Substitutions in a nanobody designed against gamma-glutamylcyclotransferase

The target is a gamma-glutamylcyclotransferase from Omphalotaceae.

Target sequence: MSTSVTSPTLYFGYGSNIWRNQMERRCPESKFIGVGLLKDWRWFLNERGVANIANSEGNEVYGFIYELNARDEATLDRFEGAPDIYQKVYDVPVKVTVRSGKGPIDEGEIVNTMVYVDHEKVKDGKIREEYIARLHFAMEDGIKEGIPKEYFDKYFSPFVPSQV

Starting nanobody, numbered sequentially: EVQLVESGGGTVQPGGSLRLSCEVSGTDFYLFLMGWDRQAPGKQRELVATITDTGDINYADSVKGRFAISRDKDKNTVYLEMNNLKPEDTAVYYCDVESYLRRSRGLFTSWGQGTQVTVSS

Structure prediction before any mutation:
Amino acid sequence: MSTSVTSPTLYFGYGSNIWRNQMERRCPESKFIGVGLLKDWRWFLNERGVANIANSEGNEVYGFIYELNARDEATLDRFEGAPDIYQKVYDVPVKVTVRSGKGPIDEGEIVNTMVYVDHEKVKDGKIREEYIARLHFAMEDGIKEGIPKEYFDKYFSPFVPSQV
Amino acid sequence: EVQLVESGGGTVQPGGSLRLSCEVSGTDFYLFLMGWDRQAPGKQRELVATITDTGDINYADSVKGRFAISRDKDKNTVYLEMNNLKPEDTAVYYCDVESYLRRSRGLFTSWGQGTQVTVSS
Repeated sequence: MSTSVTSPTLYFGYGSNIWRNQMERRCPESKFIGVGLLKDWRWFLNERGVANIANSEGNEVYGFIYELNARDEATLDRFEGAPDIYQKVYDVPVKVTVRSGKGPIDEGEIVNTMVYVDHEKVKDGKIREEYIARLHFAMEDGIKEGIPKEYFDKYFSPFVPSQV
Repeated sequence: EVQLVESGGGTVQPGGSLRLSCEVSGTDFYLFLMGWDRQAPGKQRELVATITDTGDINYADSVKGRFAISRDKDKNTVYLEMNNLKPEDTAVYYCDVESYLRRSRGLFTSWGQGTQVTVSS
């Protein structure tokens, strides 16, 4: 028996949407669930100069899990240029490593998420200049909410210039 | 690329009003979303208000009922009417946009240099 007619989407954001201000602007009804960990994927900047992920055994991706209603998901699709730029991948298993607030999802639980992935532009590239500041804001929010600083040091720092 | 120019900042007494403007210029661009952020000294930048290309408006709770965002599509300009100003509204206010640049065929986030708003007696 289903307890809901329409279940909201759990979205896993691994790029600049870790910056909560940006996510709030784009998706004003979204709910921040917590920190997620996606194993056997690798974070990188692609040929477009923006964040992407791809399957990569032994690597990992941290990000934020947001709950989206249908309106916010449609809006986010526009910002992600879906399906032309990023494609939506469903049922991506992400472990909740830090739970923000209370609700039916427990810390330690593996949840199925929707993720935006660019299947076409999969080679390492140089960061877009305007993206640098947004990723620094995202890293600050990530660390604040419980993404290990060592994760950003390992995976972001090779691509993202320091701010002065 | 687009350029954003904020104006309308200044010093007012508590309870006063200001109107901020932000004009967006450039070649072959389309604005999906326009808005205002603010940053007080020692604080993180926070969202104030947004308006979409379809007319949907959203406000931070701290400014609801006091601030009003609007846009002039013909001038690619967004406004922020700030009423009943309080000392805690003191900050640098930034205009920001999410835009599609047709020549680059890409979506970009841009913001201006900011305009100072100071609320003090």

All structures and binding outcomes here are computed predictions, and none has been measured.

1. The N58Y/D96G mutant is predicted to bind far more weakly than the parent sequence, initially the starting nanobody. In the parent, N58 in CDR2 rests against target P28, and D96 in CDR3 against target R25. The mutant has no reliable pose, so its contacts cannot explain the loss.

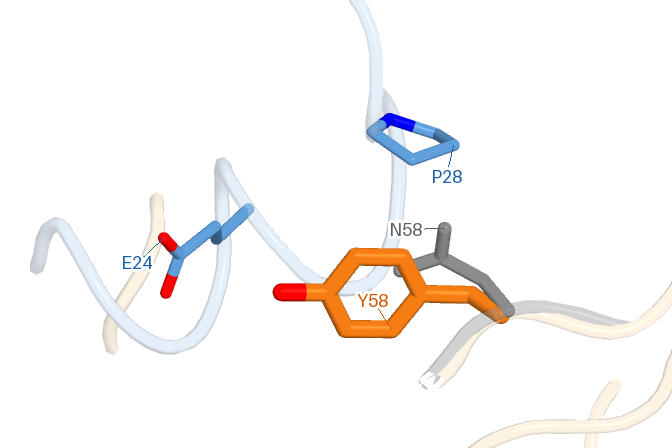
N58Y overlaid on the parent's pose near target E24 and P28, with the old side chain gray, the new one orange and target residues blue. Throughout, dashed lines are the polar contacts of just the one model drawn; the text goes by what most predictions agree on, which may be fewer bonds.

2. It seems from the prediction that D56G/T109S also binds much less strongly than the parent. D56 in CDR2 originally forms a salt bridge with target R71, and T109 in CDR3 lies against target R134. Both replacements are smaller, and glycine cannot pair with a charge, but the pose is too uncertain to show which matters.

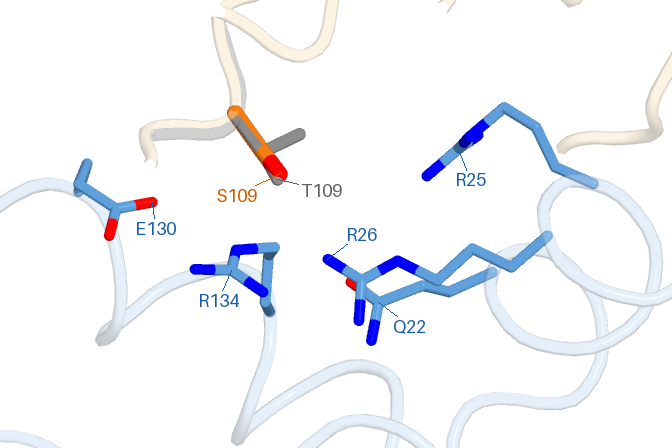
T109S overlaid on the parent's pose near target R25, E130 and R134.

3. The predicted effect of R105T/T109Y, both in CDR3, is favorable. R105 has no stable contact, whereas T105 hydrogen-bonds to the backbone of target R128. Y109 keeps the threonine's contact with target R134, adds W19 and R25, and makes a backbone hydrogen bond to E130. An aromatic ring plausibly suits these flat tryptophan and arginine groups, though the two contributions cannot be separated. This mutant becomes the parent.

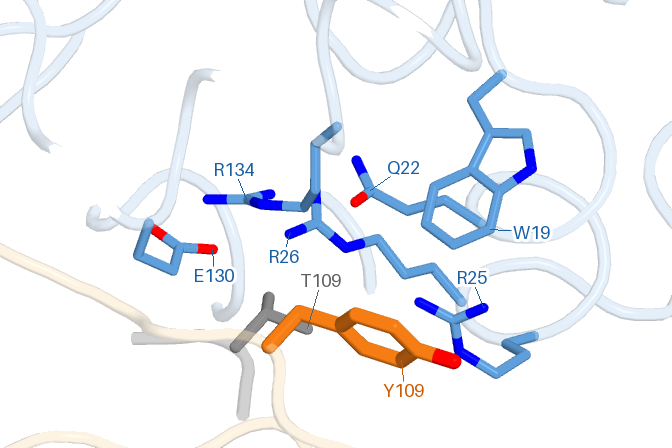
T109Y among target W19, R25, E130 and R134.

4. Carrying D53S/D56P in CDR2, the binder forms a weaker predicted interaction than the parent. D53 gives up a salt bridge with target R78, while D56 by now only grazes target R71. Neither replacement makes a stable contact, and hydrogen bonds from binder Q44 and T105 also disappear. The lost charge pair is a plausible cause.

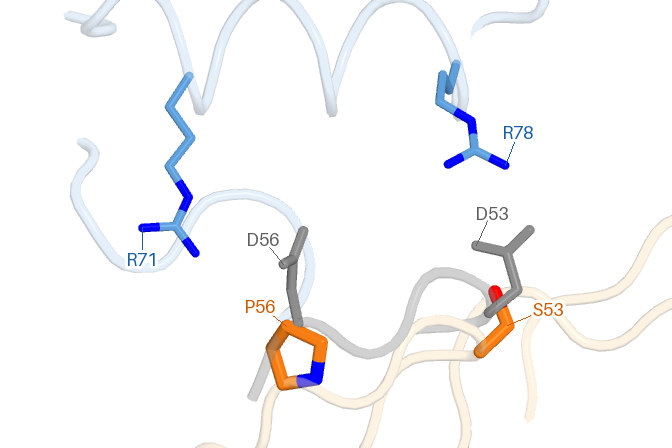
D53S and D56P with target R71 and R78.

5. For F108N/Y109Q in CDR3, predicted binding falls sharply. N108 trades the ring's packing against target R128 and E130 for a hydrogen bond to R128. Q109 hydrogen-bonds to target R134 and E130 but no longer reaches W19 or R25. The new polar bonds apparently fail to replace two aromatic surfaces.

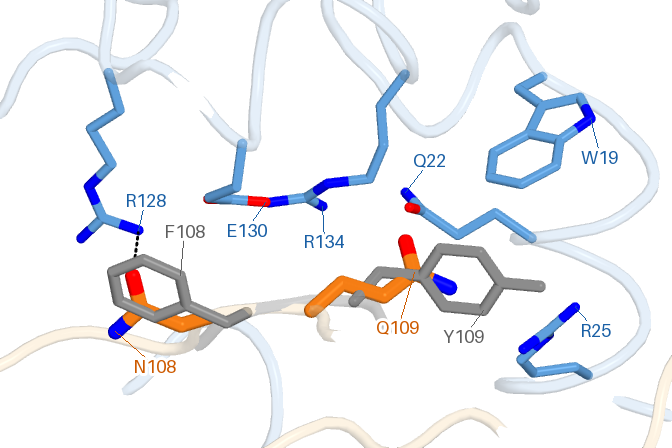
F108N and Y109Q near target W19, R25, R128, E130 and R134.

6. The D53Y/F108I mutant appears, in the model, to bind less strongly than the parent. Y53 offers target R78 a neutral hydrogen bond in place of a salt bridge. I108 still touches target E130 but loses R128, perhaps because a branched chain covers arginine less well than a ring does.

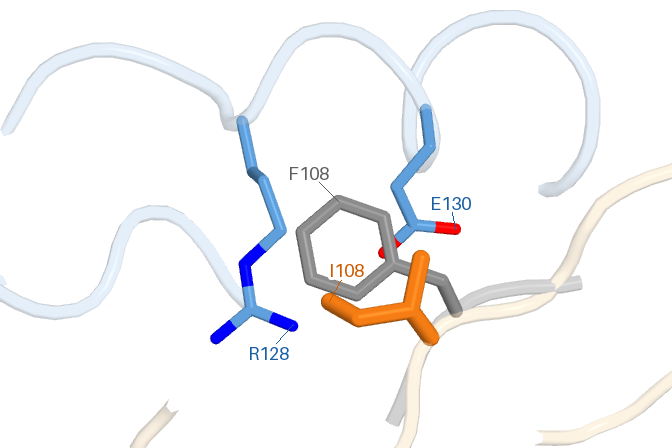
F108I beside target R128 and E130.

7. The computed effect of E98M/T105W in CDR3 is strongly unfavorable. The parent's E98 forms salt bridges with target R25 and R26 and contacts F79, while T105 bonds to the backbone of target R128. Methionine cannot balance the arginines' charge, and tryptophan adds considerable bulk, but without a dependable pose either explanation is tentative.

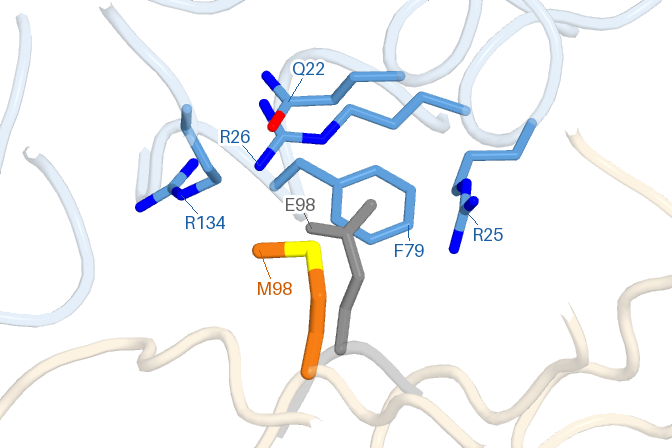
E98M near target R25, R26 and F79.

8. With G106R/L107Y in CDR3, the predicted interaction is weaker than the parent's. G106 has no stable contact, and its replacement brings a positive charge close to target R128, probably causing repulsion. Y107 keeps the backbone hydrogen bond to R128 but loses the leucine's contact with target F79. Binder T105, F108 and Y109 each lose a contact too.

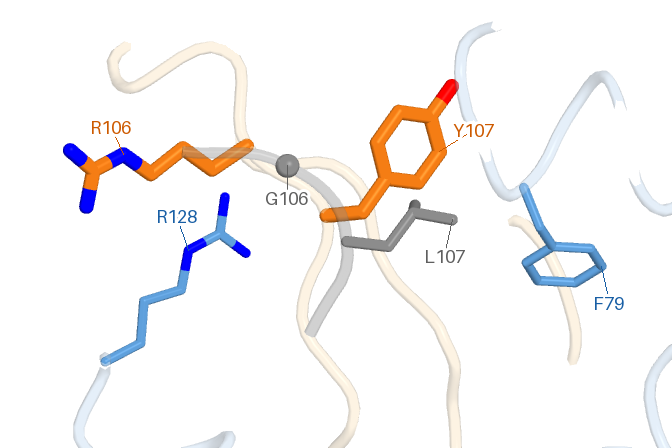
G106R and L107Y with target F79 and R128.

9. Predicted binding weakens for T54W/N58V in CDR2. T54 only brushes target R78, whereas W54 lies against both T75 and R78. V58 preserves the contact with target P28. However, the neighboring binder D53 loses its salt bridge to R78, suggesting that the added bulk displaces a more useful interaction.

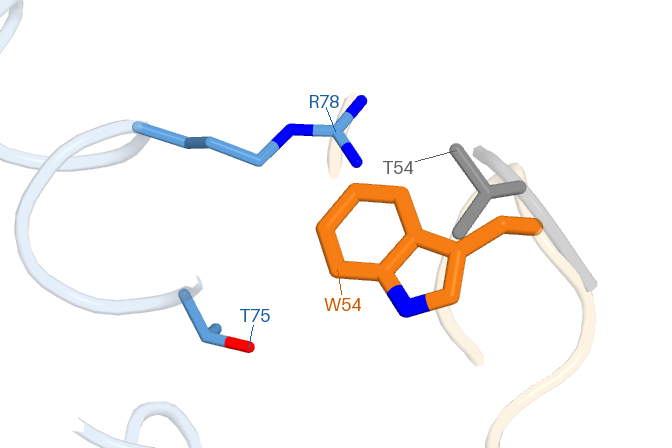
T54W beside target T75 and R78.

10. The F32M/G106L mutant seems to bind more strongly than the parent, according to the prediction. In CDR1, flexible M32 settles against target R78 and F79, which F32 only skims. L106 reaches target R48, I85 and R128, apparently covering nonpolar surface that glycine leaves unused. Binder Y100 gains a hydrogen bond to the backbone of target R78, and T105 exchanges its hydrogen bond for contact with target I85. Both substitutions pass into the new parent.

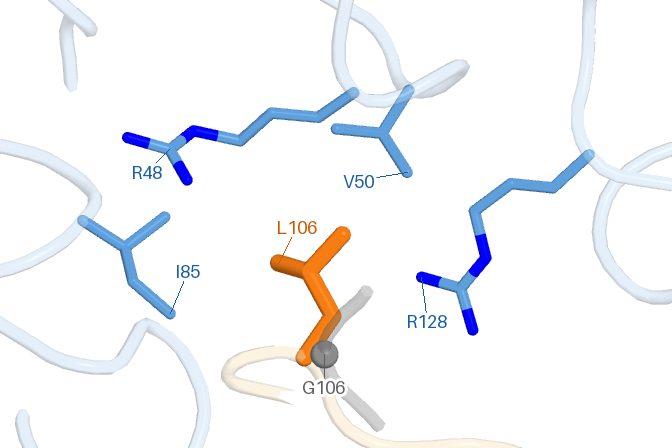
G106L among target R48, V50, I85 and R128.

11. M32S/Y109Q has a strongly unfavorable predicted effect. The short S32 scarcely reaches target R78 and F79, and Q109 retains R134 while losing W19 and R25. Binder D37 and W111 gain contacts, but these apparently do not offset reduced packing at two sites.

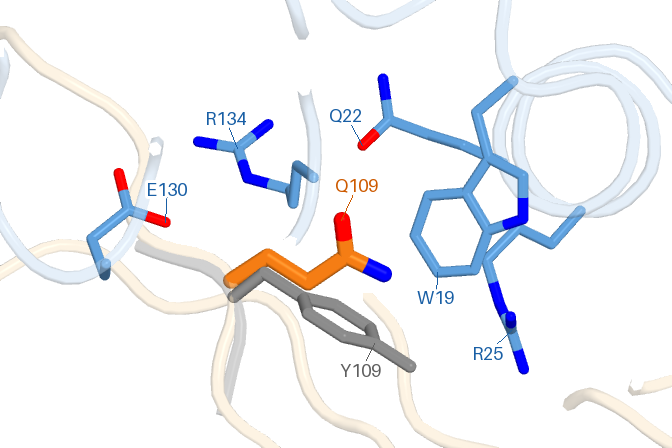
Y109Q near target W19, R25 and R134.

12. Carrying M32F/Y109S, the binder is expected to hold the target more weakly than the parent does. The restored F32 contacts target R78 and F79, as methionine does, whereas S109 keeps R134 but loses W19 and R25. The missing tyrosine ring is therefore the likelier cause, despite new contacts from binder W111.

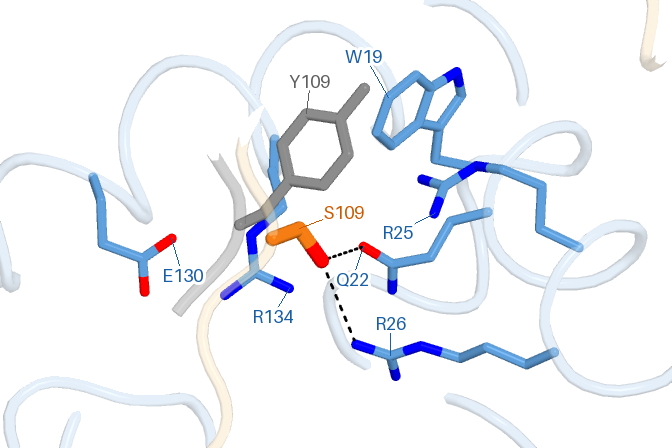
Y109S near target W19, R25 and R134.

13. For F108L/Y109F, predicted binding is reduced. F109 preserves the tyrosine's packing against target W19, R25 and R134, but L108 loses E130 and hardly meets R128. Among other shifts, binder D37 replaces E98 in a salt bridge with target R25. The contacts point toward position 108, although the missing tyrosine hydroxyl may also matter.

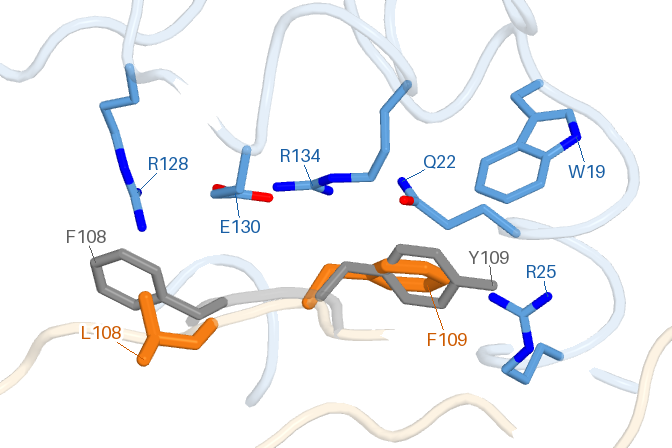
F108L and Y109F near target W19, R25, R128, E130 and R134.

14. The model suggests that T54A/D96E binds more strongly than the parent. A54 gives up only a marginal contact with target R78. D96 by now sits at the edge of contact with target R25, while E96, one methylene longer, lies against it and forms a salt bridge. That reach plausibly explains the gain, although the substitution is not tested alone. This mutant becomes the parent.

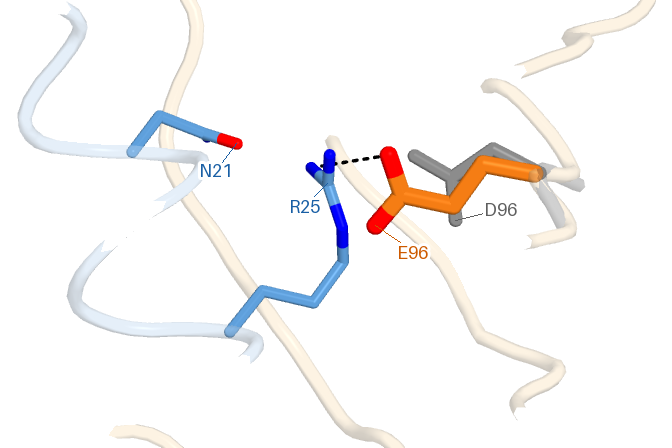
D96E beside target N21 and R25.

15. The predicted effect of L107I/Y109D is markedly unfavorable. I107 retains the contact with target F79 and the backbone hydrogen bond to R128. D109 forms salt bridges with target R25 and R134 but gives up the ring's packing against W19 and R25, and binder Q44 and L106 each lose a contact. Complementary charge seems a poor replacement for aromatic surface here.

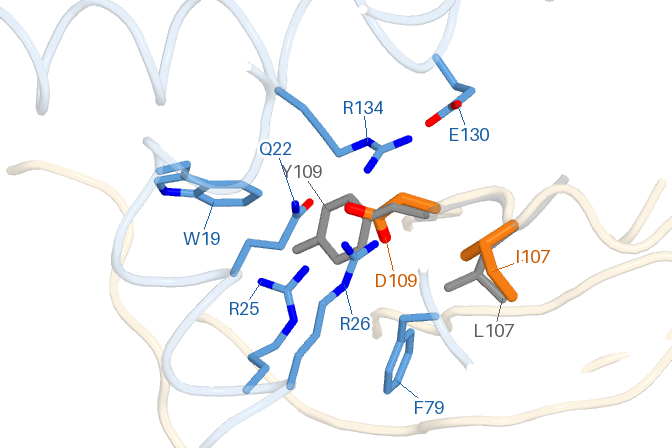
L107I and Y109D near target W19, R25, F79 and R134.

16. With E96D/L107P, the predicted interaction roughly matches the parent's. D96 loses the salt bridge with target R25, while P107 keeps the leucine's contacts with target F79 and R128. Binder L106 shifts from target R48 and R128 to E80 and Y86. Either the changes offset each other or the salt bridge matters less than mutant 14 suggests. The parent is retained.

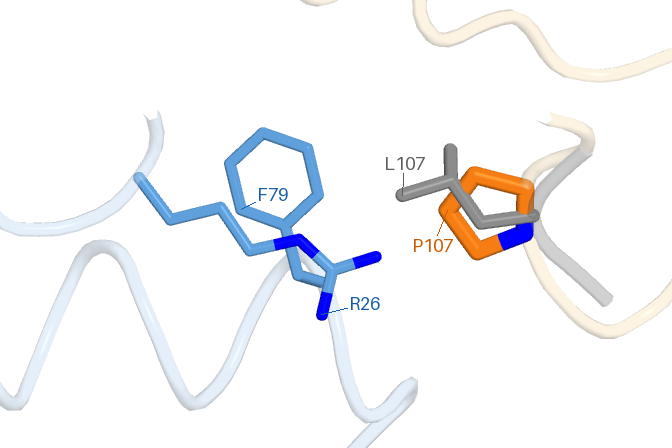
L107P near target R26 and F79.

17. Predicted binding drops steeply for L107P/Y109R. P107 again preserves its contacts, and R109 covers target W19, R25 and R134 as tyrosine does. However, it places a positive charge beside R25, which loses its salt bridge with binder E98 while gaining one with D37. Since proline appears tolerated in mutant 16, repulsion at position 109 is the more likely cause.

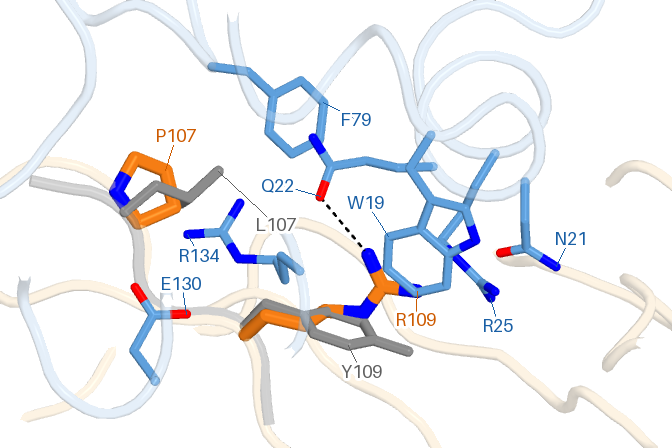
L107P and Y109R near target W19, R25, F79 and R134.

The best design overall is mutant 14, which carries F32M, T54A, D96E, R105T, G106L and T109Y. It is predicted to bind far more strongly than the starting nanobody, with a confidently modelled interface.

Final sequence: EVQLVESGGGTVQPGGSLRLSCEVSGTDFYLMLMGWDRQAPGKQRELVATITDAGDINYADSVKGRFAISRDKDKNTVYLEMNNLKPEDTAVYYCEVESYLRRSTLLFYSWGQGTQVTVSS

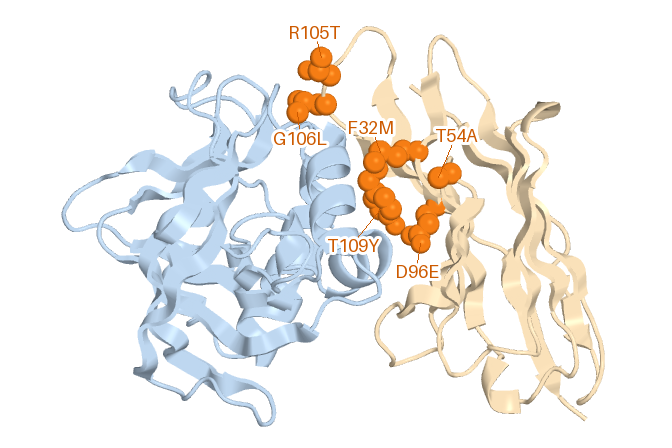
The final complex, with the target pale blue, the binder pale orange and side chains that differ from the start as orange spheres.

The predictions favor a binder that meets this arginine-rich surface with well-placed acids and broad packing, mostly from CDR3. Because every mutant pairs two substitutions, preferences at single positions remain inferences. The favored acids are binder E98 against target R25 and R26, D53 against R78 and, less certainly, E96 against R25. Aromatic rings are preferred at binder position 109, where tyrosine spans target W19, R25 and R134, and at 108, where phenylalanine covers R128 and E130. Nonpolar side chains suit binder position 106, with leucine against target R48, V50, I85 and R128, and positions 32 and 107, with methionine and leucine (or possibly proline) against F79.

The predictions disfavor positive charge at binder positions 106 and 109, removal of the acids at 53 and 98, bulk at 54 that may disturb D53, and replacement of the rings at 108 and 109 with smaller or polar groups, even when these add hydrogen bonds or salt bridges.